The target is an esterase from Listeria fleischmannii.

Target sequence: MGDSAGGAVAMSFIQFLKQEKLTLPQKVVGISPFMNFCLDNPAIYEVEKRDNVVGTTALREIRSWYANGRDYTDSLVSPFFGDYTGILEILLVSSTRDITNPDTHLFAEKGLPNLTYYEAGELPHIYPLFEIPEAEEARELIFSFLKRS

Starting binder: GKKSLKKLFKEIFKEALKESSPDNPVVIGVGDGMFVFKSKPDFSDEEIDKMLSSEFGFDDDDDDDDFEEIFEKYEEYIKFIPLSRFKKFLRNN

A model of the two together, with the target as the first chain:
């Protein structure tokens, strides 16, 4: 069993690659990413009342372990605060019944030119991987994103 | 079900493999880590389907540890990096 923070890892990996001046990926997909481990957005706690998959108690334990003393605003911990210039294409996929959504939504409002953002209504954490009709539009977007040049 | 989920993972990963190259990797973050797709194999679509079907361990246990073991065989094309391994990179750098 791995950790549930995989989307955050992909976005933080971009920040690590930039810091190390290594080759940046051409395309990055974050499915239900944990963009901000500060967990200080009050909207998270309203969503938590409806989120049956992820809760803040577990996230606080995971972030403490993962950050290992780093400030939670460090972009390698919370990619929300990172620099995304030079990345060609980013797709983030989120849903309003996911406690990762409020900060992902705020991140998308930054208006990055290389970011495509898709938000579904009231689907669970990592919903694009579930065989449900409501996730078909998100899956089609992921396929289309991966195919475009 | 579970087998349908494996099919959906397979189709996404197949597309990521086809669009990647050593100079233009594709990254997909999901679940317990991220997958880095670094090169398109010289395989037919059927061979890629077979590779992904037989080597993705969405068996009855559905254990996340299976991802890391499976991708060791195909490390030239796909690398799986769990959060715990990425944390190690952060501390050492």
């Amino acid at each position: 069993m791995g950790d549930s923070a995989g989307g955050a890892v992909a976005m933080s990996f971009i920040q690590f690659l930039k810091q190390e001046k290594l080759t940046l990926p051409q395309k990055v997909v974050g499915i239900s990413p944990f963009m901000n481990f500060c967990l200080d957005n009050p909207a998270i706690y309203e969503v938590e009342k409806r989120d049956n998959v992820v809760g803040t108690t577990a996230l606080r334990e995971i972030r403490s372990w993962y950050a290992n003393g780093r400030d939670y605003t460090d972009s390698l911990v919370s990619p929300f605060f990172g620099d995304y210039t030079g990345i060609l294409e980013i797709l983030l996929v989120s849903s309003t019944r996911d406690i990762t959504n409020p900060d992902t939504h705020l991140f998308a409002e930054k208006g990055l030119p290389n970011l495509t953002y898709y938000e579904a209504g009231e689907l669970p954490h990592i919903y694009p991987l579930f065989e449900i009709p409501e996730a078909e539009e998100a899956r089609e977007l992921i396929f289309s994103f991966l195919k475009r040049s | 079900g579970k087998k349908s989920l494996k099919k959906l993972f397979k189709e996404i990963f197949k597309e990521a493999l086809k669009e990647s190259s050593p100079d233009n990797p594709v990254v997909i973050g999901v679940g317990d880590g991220m997958f880095v797709f670094k090169s398109k194999p010289d395989f037919s679509d059927e061979e890629i389907d077979k590779m992904l079907s037989s080597e993705f361990g969405f068996d009855d246990d559905d254990d996340d540890d299976d991802f890391e073991e499976i991708f060791e065989k195909y490390e030239e094309y796909i690398k799986f990096i769990p959060l715990s391994r990425f944390k190690k990179f952060l501390r050492n750098n």

All structures and outcomes here are computed, so they are plausible predictions that no measurement has confirmed.

## Variant 1: D64S

D64S leaves computed binding essentially unchanged. Neither aspartate nor serine at this binder loop position makes lasting contact with the target. Binder Asp32 loses a backbone hydrogen bond to target Asp3, at no apparent cost. The starting design remains the incumbent.

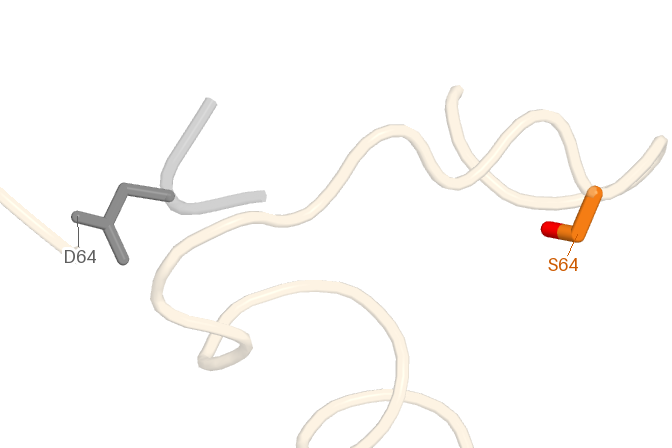
D64S, with the old binder overlaid on the new pose and no target residue near enough to draw; close-ups show old side chains in gray, new ones in orange and target residues in blue. In every panel, a dashed line is a polar contact in that particular model; the text follows the consensus of the predictions, so the two can differ.

## Variant 2: L8N

L8N is predicted to bind better. In the binder's first helix, Leu8 lies against target Glu131 and Arg139, charged partners for a hydrocarbon side chain. Asparagine still reaches Arg139, touches target Leu129, and hydrogen bonds to both the Leu129 backbone and Glu131. Binder Leu5 also picks up target Phe130. The amide probably satisfies polar groups that leucine could only cover. This variant becomes the incumbent.

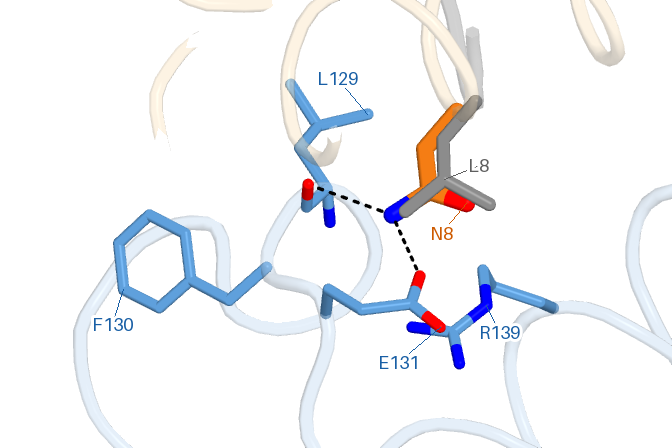
L8N beside target Leu129, Phe130, Glu131 and Arg139.

## Variant 3: D32L

With D32L, computed binding goes down. Asp32, in the loop after the binder's first strand, only grazes target Asp3 and Gly6. Leucine instead brushes target Gly7, Ala8 and Val9, while binder Phe86 loses its contact with Val9. The greasy side chain may disturb its neighbors without finding a snug seat of its own. Aspartate stays.

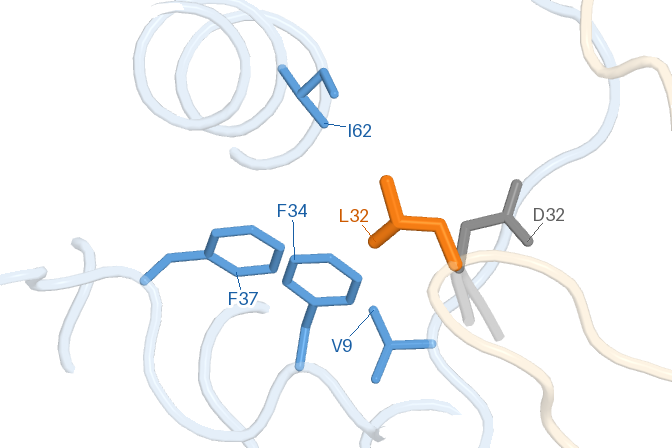
D32L, with the old binder overlaid on the new pose, near target Val9, Phe34, Phe37 and Ile62.

## Variant 4: S4G

The calculation is indifferent to S4G. Ser4, early in the binder's first helix, rests against target Glu131, whereas glycine makes only glancing contact with that residue and Leu129. The serine side chain seems to contribute little, and the incumbent stands.

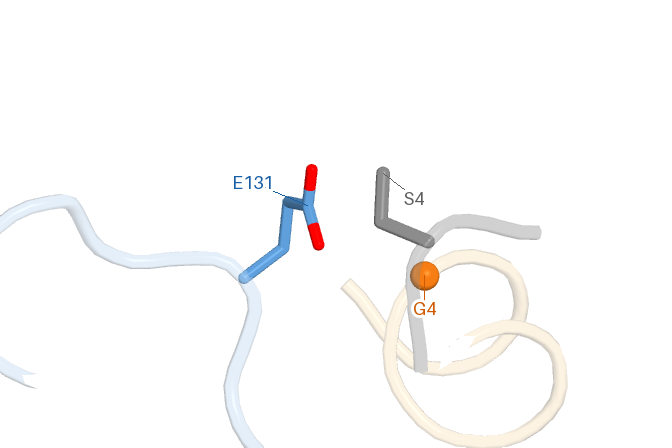
S4G next to target Glu131.

## Variant 5: V27I

V27I is predicted to impair binding. Val27 belongs to the binder's first strand, which pairs with a target strand. Its backbone hydrogen bonds to target Lys27 and Val29, and it nestles against target Ala10, Pro25 and Val28. With isoleucine, the binder cannot be placed reliably, so there are no new contacts to read. One extra carbon may be too much for a side chain held in place by strand pairing. Valine is retained.

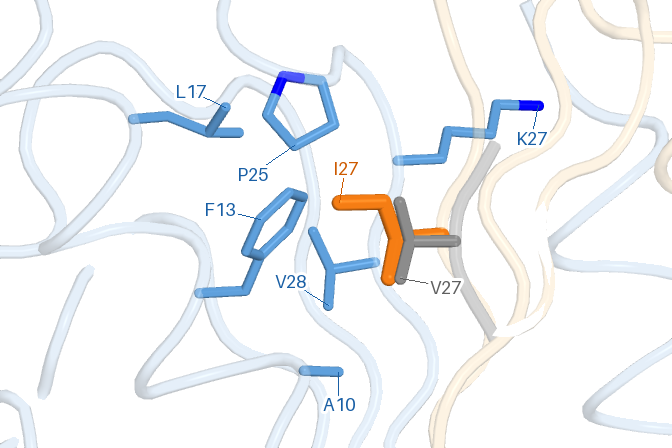
V27I among target Ala10, Phe13, Leu17, Pro25, Lys27 and Val28.

## Variant 6: E15M

E15M makes no appreciable difference to predicted binding. Glu15, in the binder's first helix, lies against target Phe143, Leu146 and Lys147, and methionine meets the same residues. Removing the charge beside this largely hydrophobic patch is evidently not enough, and the incumbent is unchanged.

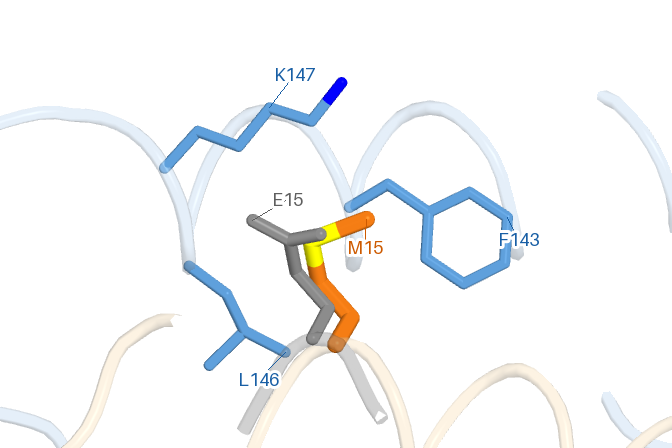
E15M against target Phe143, Leu146 and Lys147.

## Variant 7: E15V

E15V is favored by the calculation. Valine keeps glutamate's contacts with target Phe143, Leu146 and Lys147, but the rest of the helix engages more fully. Binder Lys7 forms a salt bridge with target Glu131, binder Glu11 forms one with target Arg139, and binder Ile12 also reaches Arg139. Since methionine brought no gain, shape probably matters: a short side chain may let the helix settle better than either long one. Val15 joins Asn8 in the incumbent.

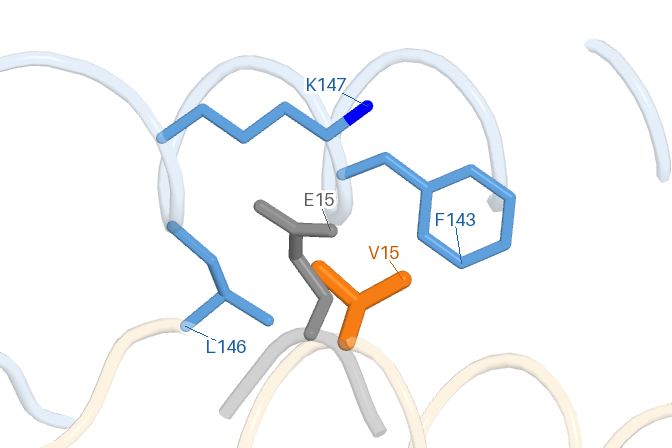
E15V against target Phe143, Leu146 and Lys147.

## Variant 8: I28K

I28K is predicted to bind far more weakly. Ile28, on the binder's pairing strand, sits against target Val29, and with lysine the model finds no dependable arrangement for the complex. The likely trouble is a flexible, charged side chain where a branched hydrophobic one supports the strand and covers a nonpolar neighbor. Isoleucine stays.

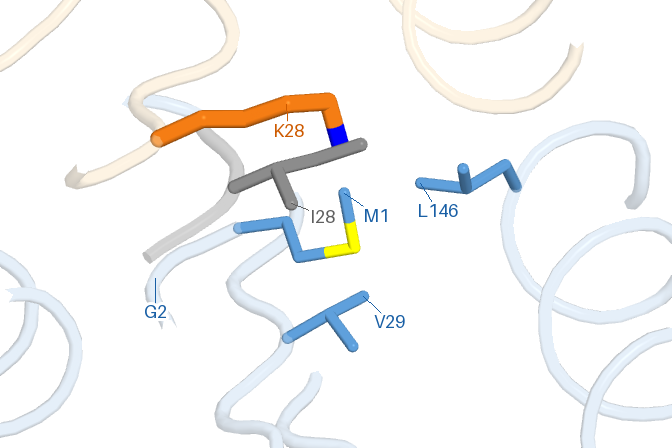
I28K near target Met1, Gly2, Val29 and Leu146.

## Variant 9: F86D

Computed binding holds roughly level with F86D. Phe86, in the binder's fourth helix, contacts target Val9, Ser12, Phe13 and Tyr66, and aspartate keeps hold of none of them. The pose shifts, bringing binder Ser4 against target Glu131 and binder Val30 against target Ile126, while binder Asn24 hydrogen bonds to the backbone of target Gln26. Binder Asn8 loses a hydrogen bond to the target Phe130 backbone, and binder Glu11 and Ile12 let go of target Arg139. The rearrangement may offset the missing ring, though the contacts do not settle this. The incumbent keeps Phe86.

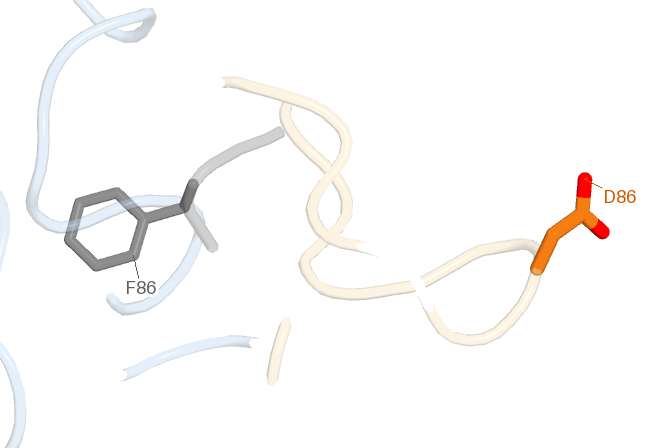
F86D, with the old binder overlaid on the new pose and no target residue close enough to show.

## Variant 10: N93Q

N93Q is predicted to bind about as well as the incumbent. Asn93, the binder's last residue, has no persistent partner on the target. The longer glutamine just skims target Phe16, Gln19, Arg70 and Leu76, presumably too loosely to matter, and is not carried forward.

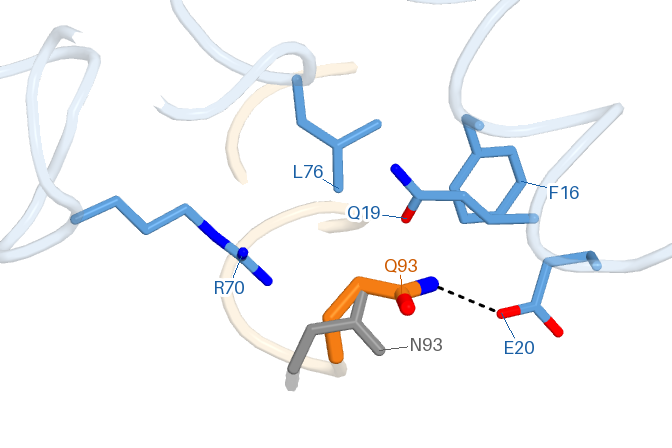
N93Q near target Phe16, Gln19, Glu20, Arg70 and Leu76.

## Variant 11: A16D+R91G

A16D+R91G is strongly disfavored by the calculation. Binder Ala16, in the first helix, lightly touches target Leu146, and binder Arg91, in the fourth, has similarly slight contact with target Asn68. The variant has no trustworthy pose. Aspartate puts a charge beside a hydrophobic residue, and both aspartate and glycine tend to weaken helices, so either substitution or both could be responsible. Neither is kept.

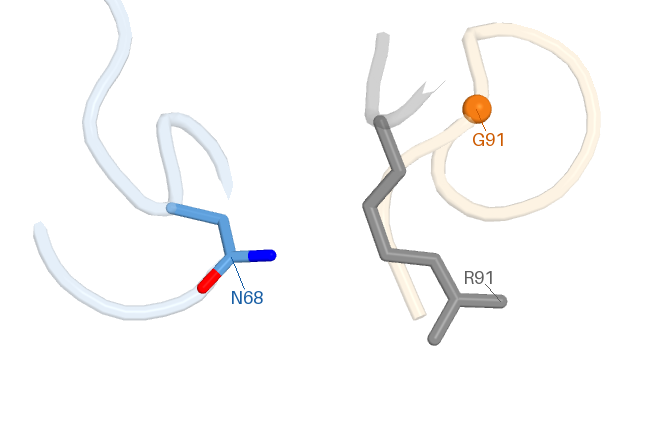
The R91G substitution beside target Asn68.

## Variant 12: D66E

D66E is predicted to improve binding. The position is in the binder's third helix, and neither residue maintains contact with the target. Elsewhere, binder Ser4 gains target Glu131, while binder Asn8 loses its hydrogen bond to the target Phe130 backbone and binder Glu11 and Ile12 release target Arg139. These changes do not explain the gain. Glutamate suits helices better than aspartate and may steady the binder's fold. Glu66 enters the incumbent.

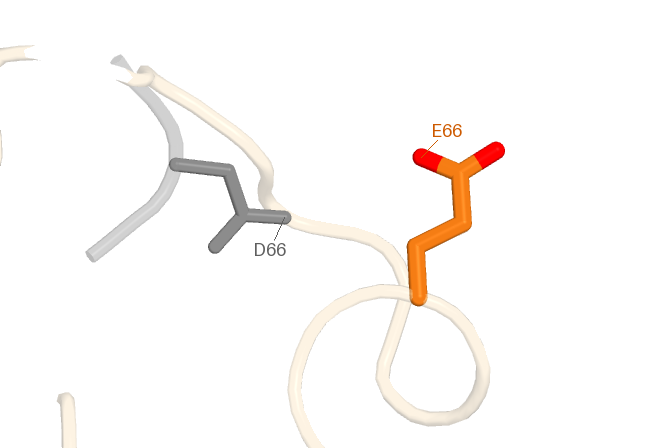
D66E, with the old binder overlaid on the new pose and no target residue within drawing range.

## Variant 13: P25Q+L90I

For P25Q+L90I, computed binding goes up. Binder Pro25, just before the pairing strand, touches target Pro25 and makes a backbone hydrogen bond with target Gln26. Glutamine gives up the proline contact but bonds through its backbone to both target Gln26 and Lys27. Unlike proline, it has a backbone NH to donate, which may extend the pairing. Binder Val27 meanwhile loses target Val28.

In the fourth helix, binder Ile90 preserves leucine's contacts with target Tyr66 and Leu76 and its backbone hydrogen bond to target Arg70. Neither substitution is tested alone, so the credit cannot be divided. Both pass into the incumbent.

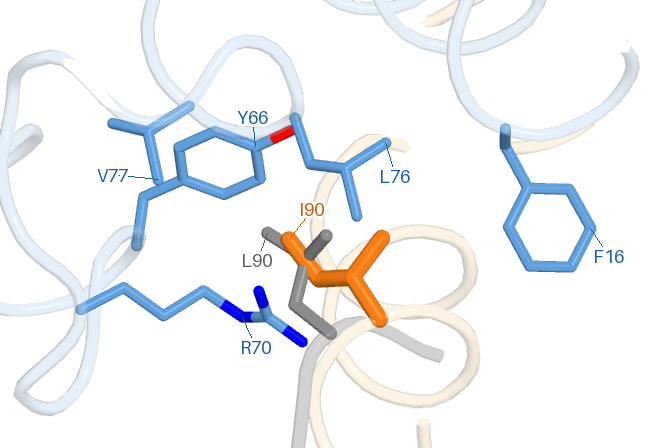
The L90I substitution among target Phe16, Tyr66, Arg70, Leu76 and Val77.

## Variant 14: L5I+V26I

L5I+V26I is predicted to bind worse. In the binder's first helix, Ile5 meets target Leu129 and Phe130 just as leucine does. On the strand, binder Val26 lies against target Lys27, but Ile26 contacts target Leu146 instead, and binder Ala16 loses that same leucine. Binder Asn8 regains its bond to the target Phe130 backbone, and binder Val27 regains target Val28. Ile26 may crowd the first helix, or Ile5 may suit that helix less well, and the pair does not distinguish these possibilities. Both substitutions are dropped.

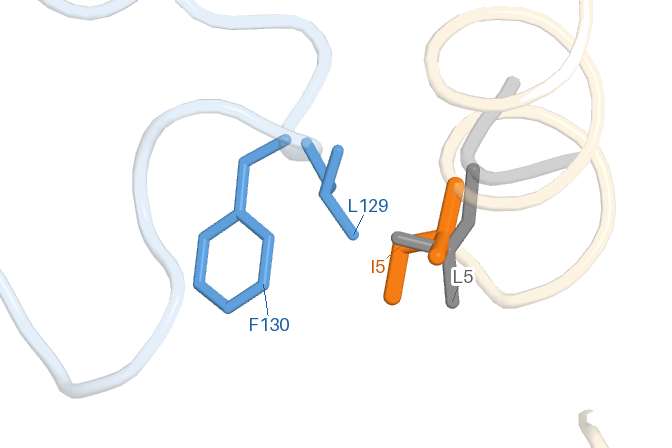
The L5I substitution against target Leu129 and Phe130.

## Variant 15: R91E

R91E is disfavored by the calculation. Binder Arg91 only brushes target Asn68, whereas glutamate hydrogen bonds to it. Nearby, however, binder Lys87 loses its hydrogen bond to the target Trp65 backbone. Farther off, binder Ser4 and Ala16 lose target Glu131 and Leu146, while binder Asn8, Ile12 and Gln25 regain target Phe130, Arg139 and Pro25, respectively. The charge reversal may unsettle the fourth helix by more than the new bond repays, though these mixed changes give no clear cause. Arginine stays.

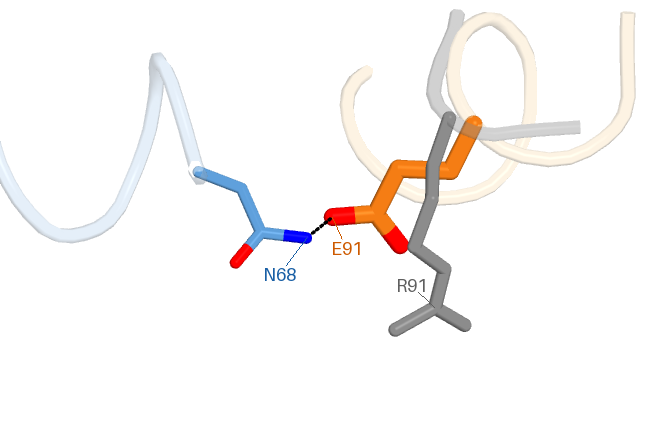
R91E beside target Asn68.

## What the target wants

The best design carries L8N+E15V+P25Q+D66E+L90I. It is predicted to bind far better than the starting binder, with a confidently modelled interface.

Final binder: GKKSLKKNFKEIFKVALKESSPDNQVVIGVGDGMFVFKSKPDFSDEEIDKMLSSEFGFDDDDDDDEFEEIFEKYEEYIKFIPLSRFKKFIRNN

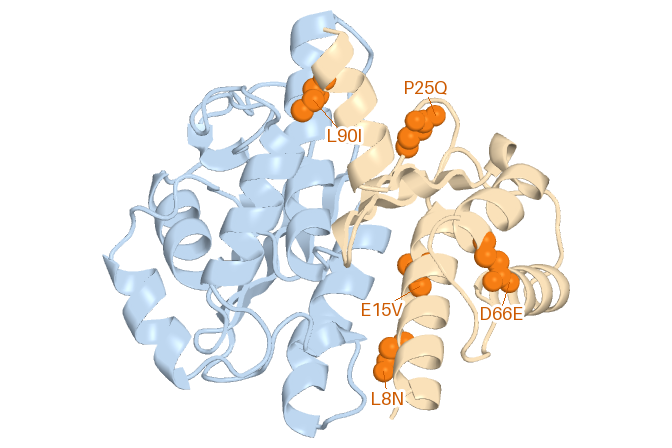
The final complex, with the target in pale blue, the binder in pale orange and side chains that differ from the start as orange spheres.

The predictions favor a binder strand whose backbone pairs with target Gln26, Lys27, Val29 and Ile31. On that strand they prefer valine to isoleucine at binder position 27, and strongly prefer isoleucine to lysine at 28. Glutamine at 25 extends the modelled pairing, though its benefit is seen only together with Ile90. In the following loop, aspartate is favored over leucine at 32.

Along the binder's first helix, the calculation favors a small amide at 8, facing the target Leu129 backbone and Glu131, and a compact hydrophobic residue at 15, facing target Phe143 and Leu146. Binder Leu5, Phe9 and Ile12 supply further nonpolar contact, while Ser4 appears dispensable.

The binder's fourth helix covers target Trp65 and Tyr66 through Leu83, Lys87 and Ile90, with arginine preferred to glutamate at 91. Binder Met34 and Phe86 both meet target Val9 and Phe13, although the model tolerates losing Phe86 by shifting the pose. Away from the interface, glutamate is favored over aspartate at binder position 66.

Above all, the predictions argue against extra bulk at binder position 27, lysine at 28, and the combination A16D+R91G.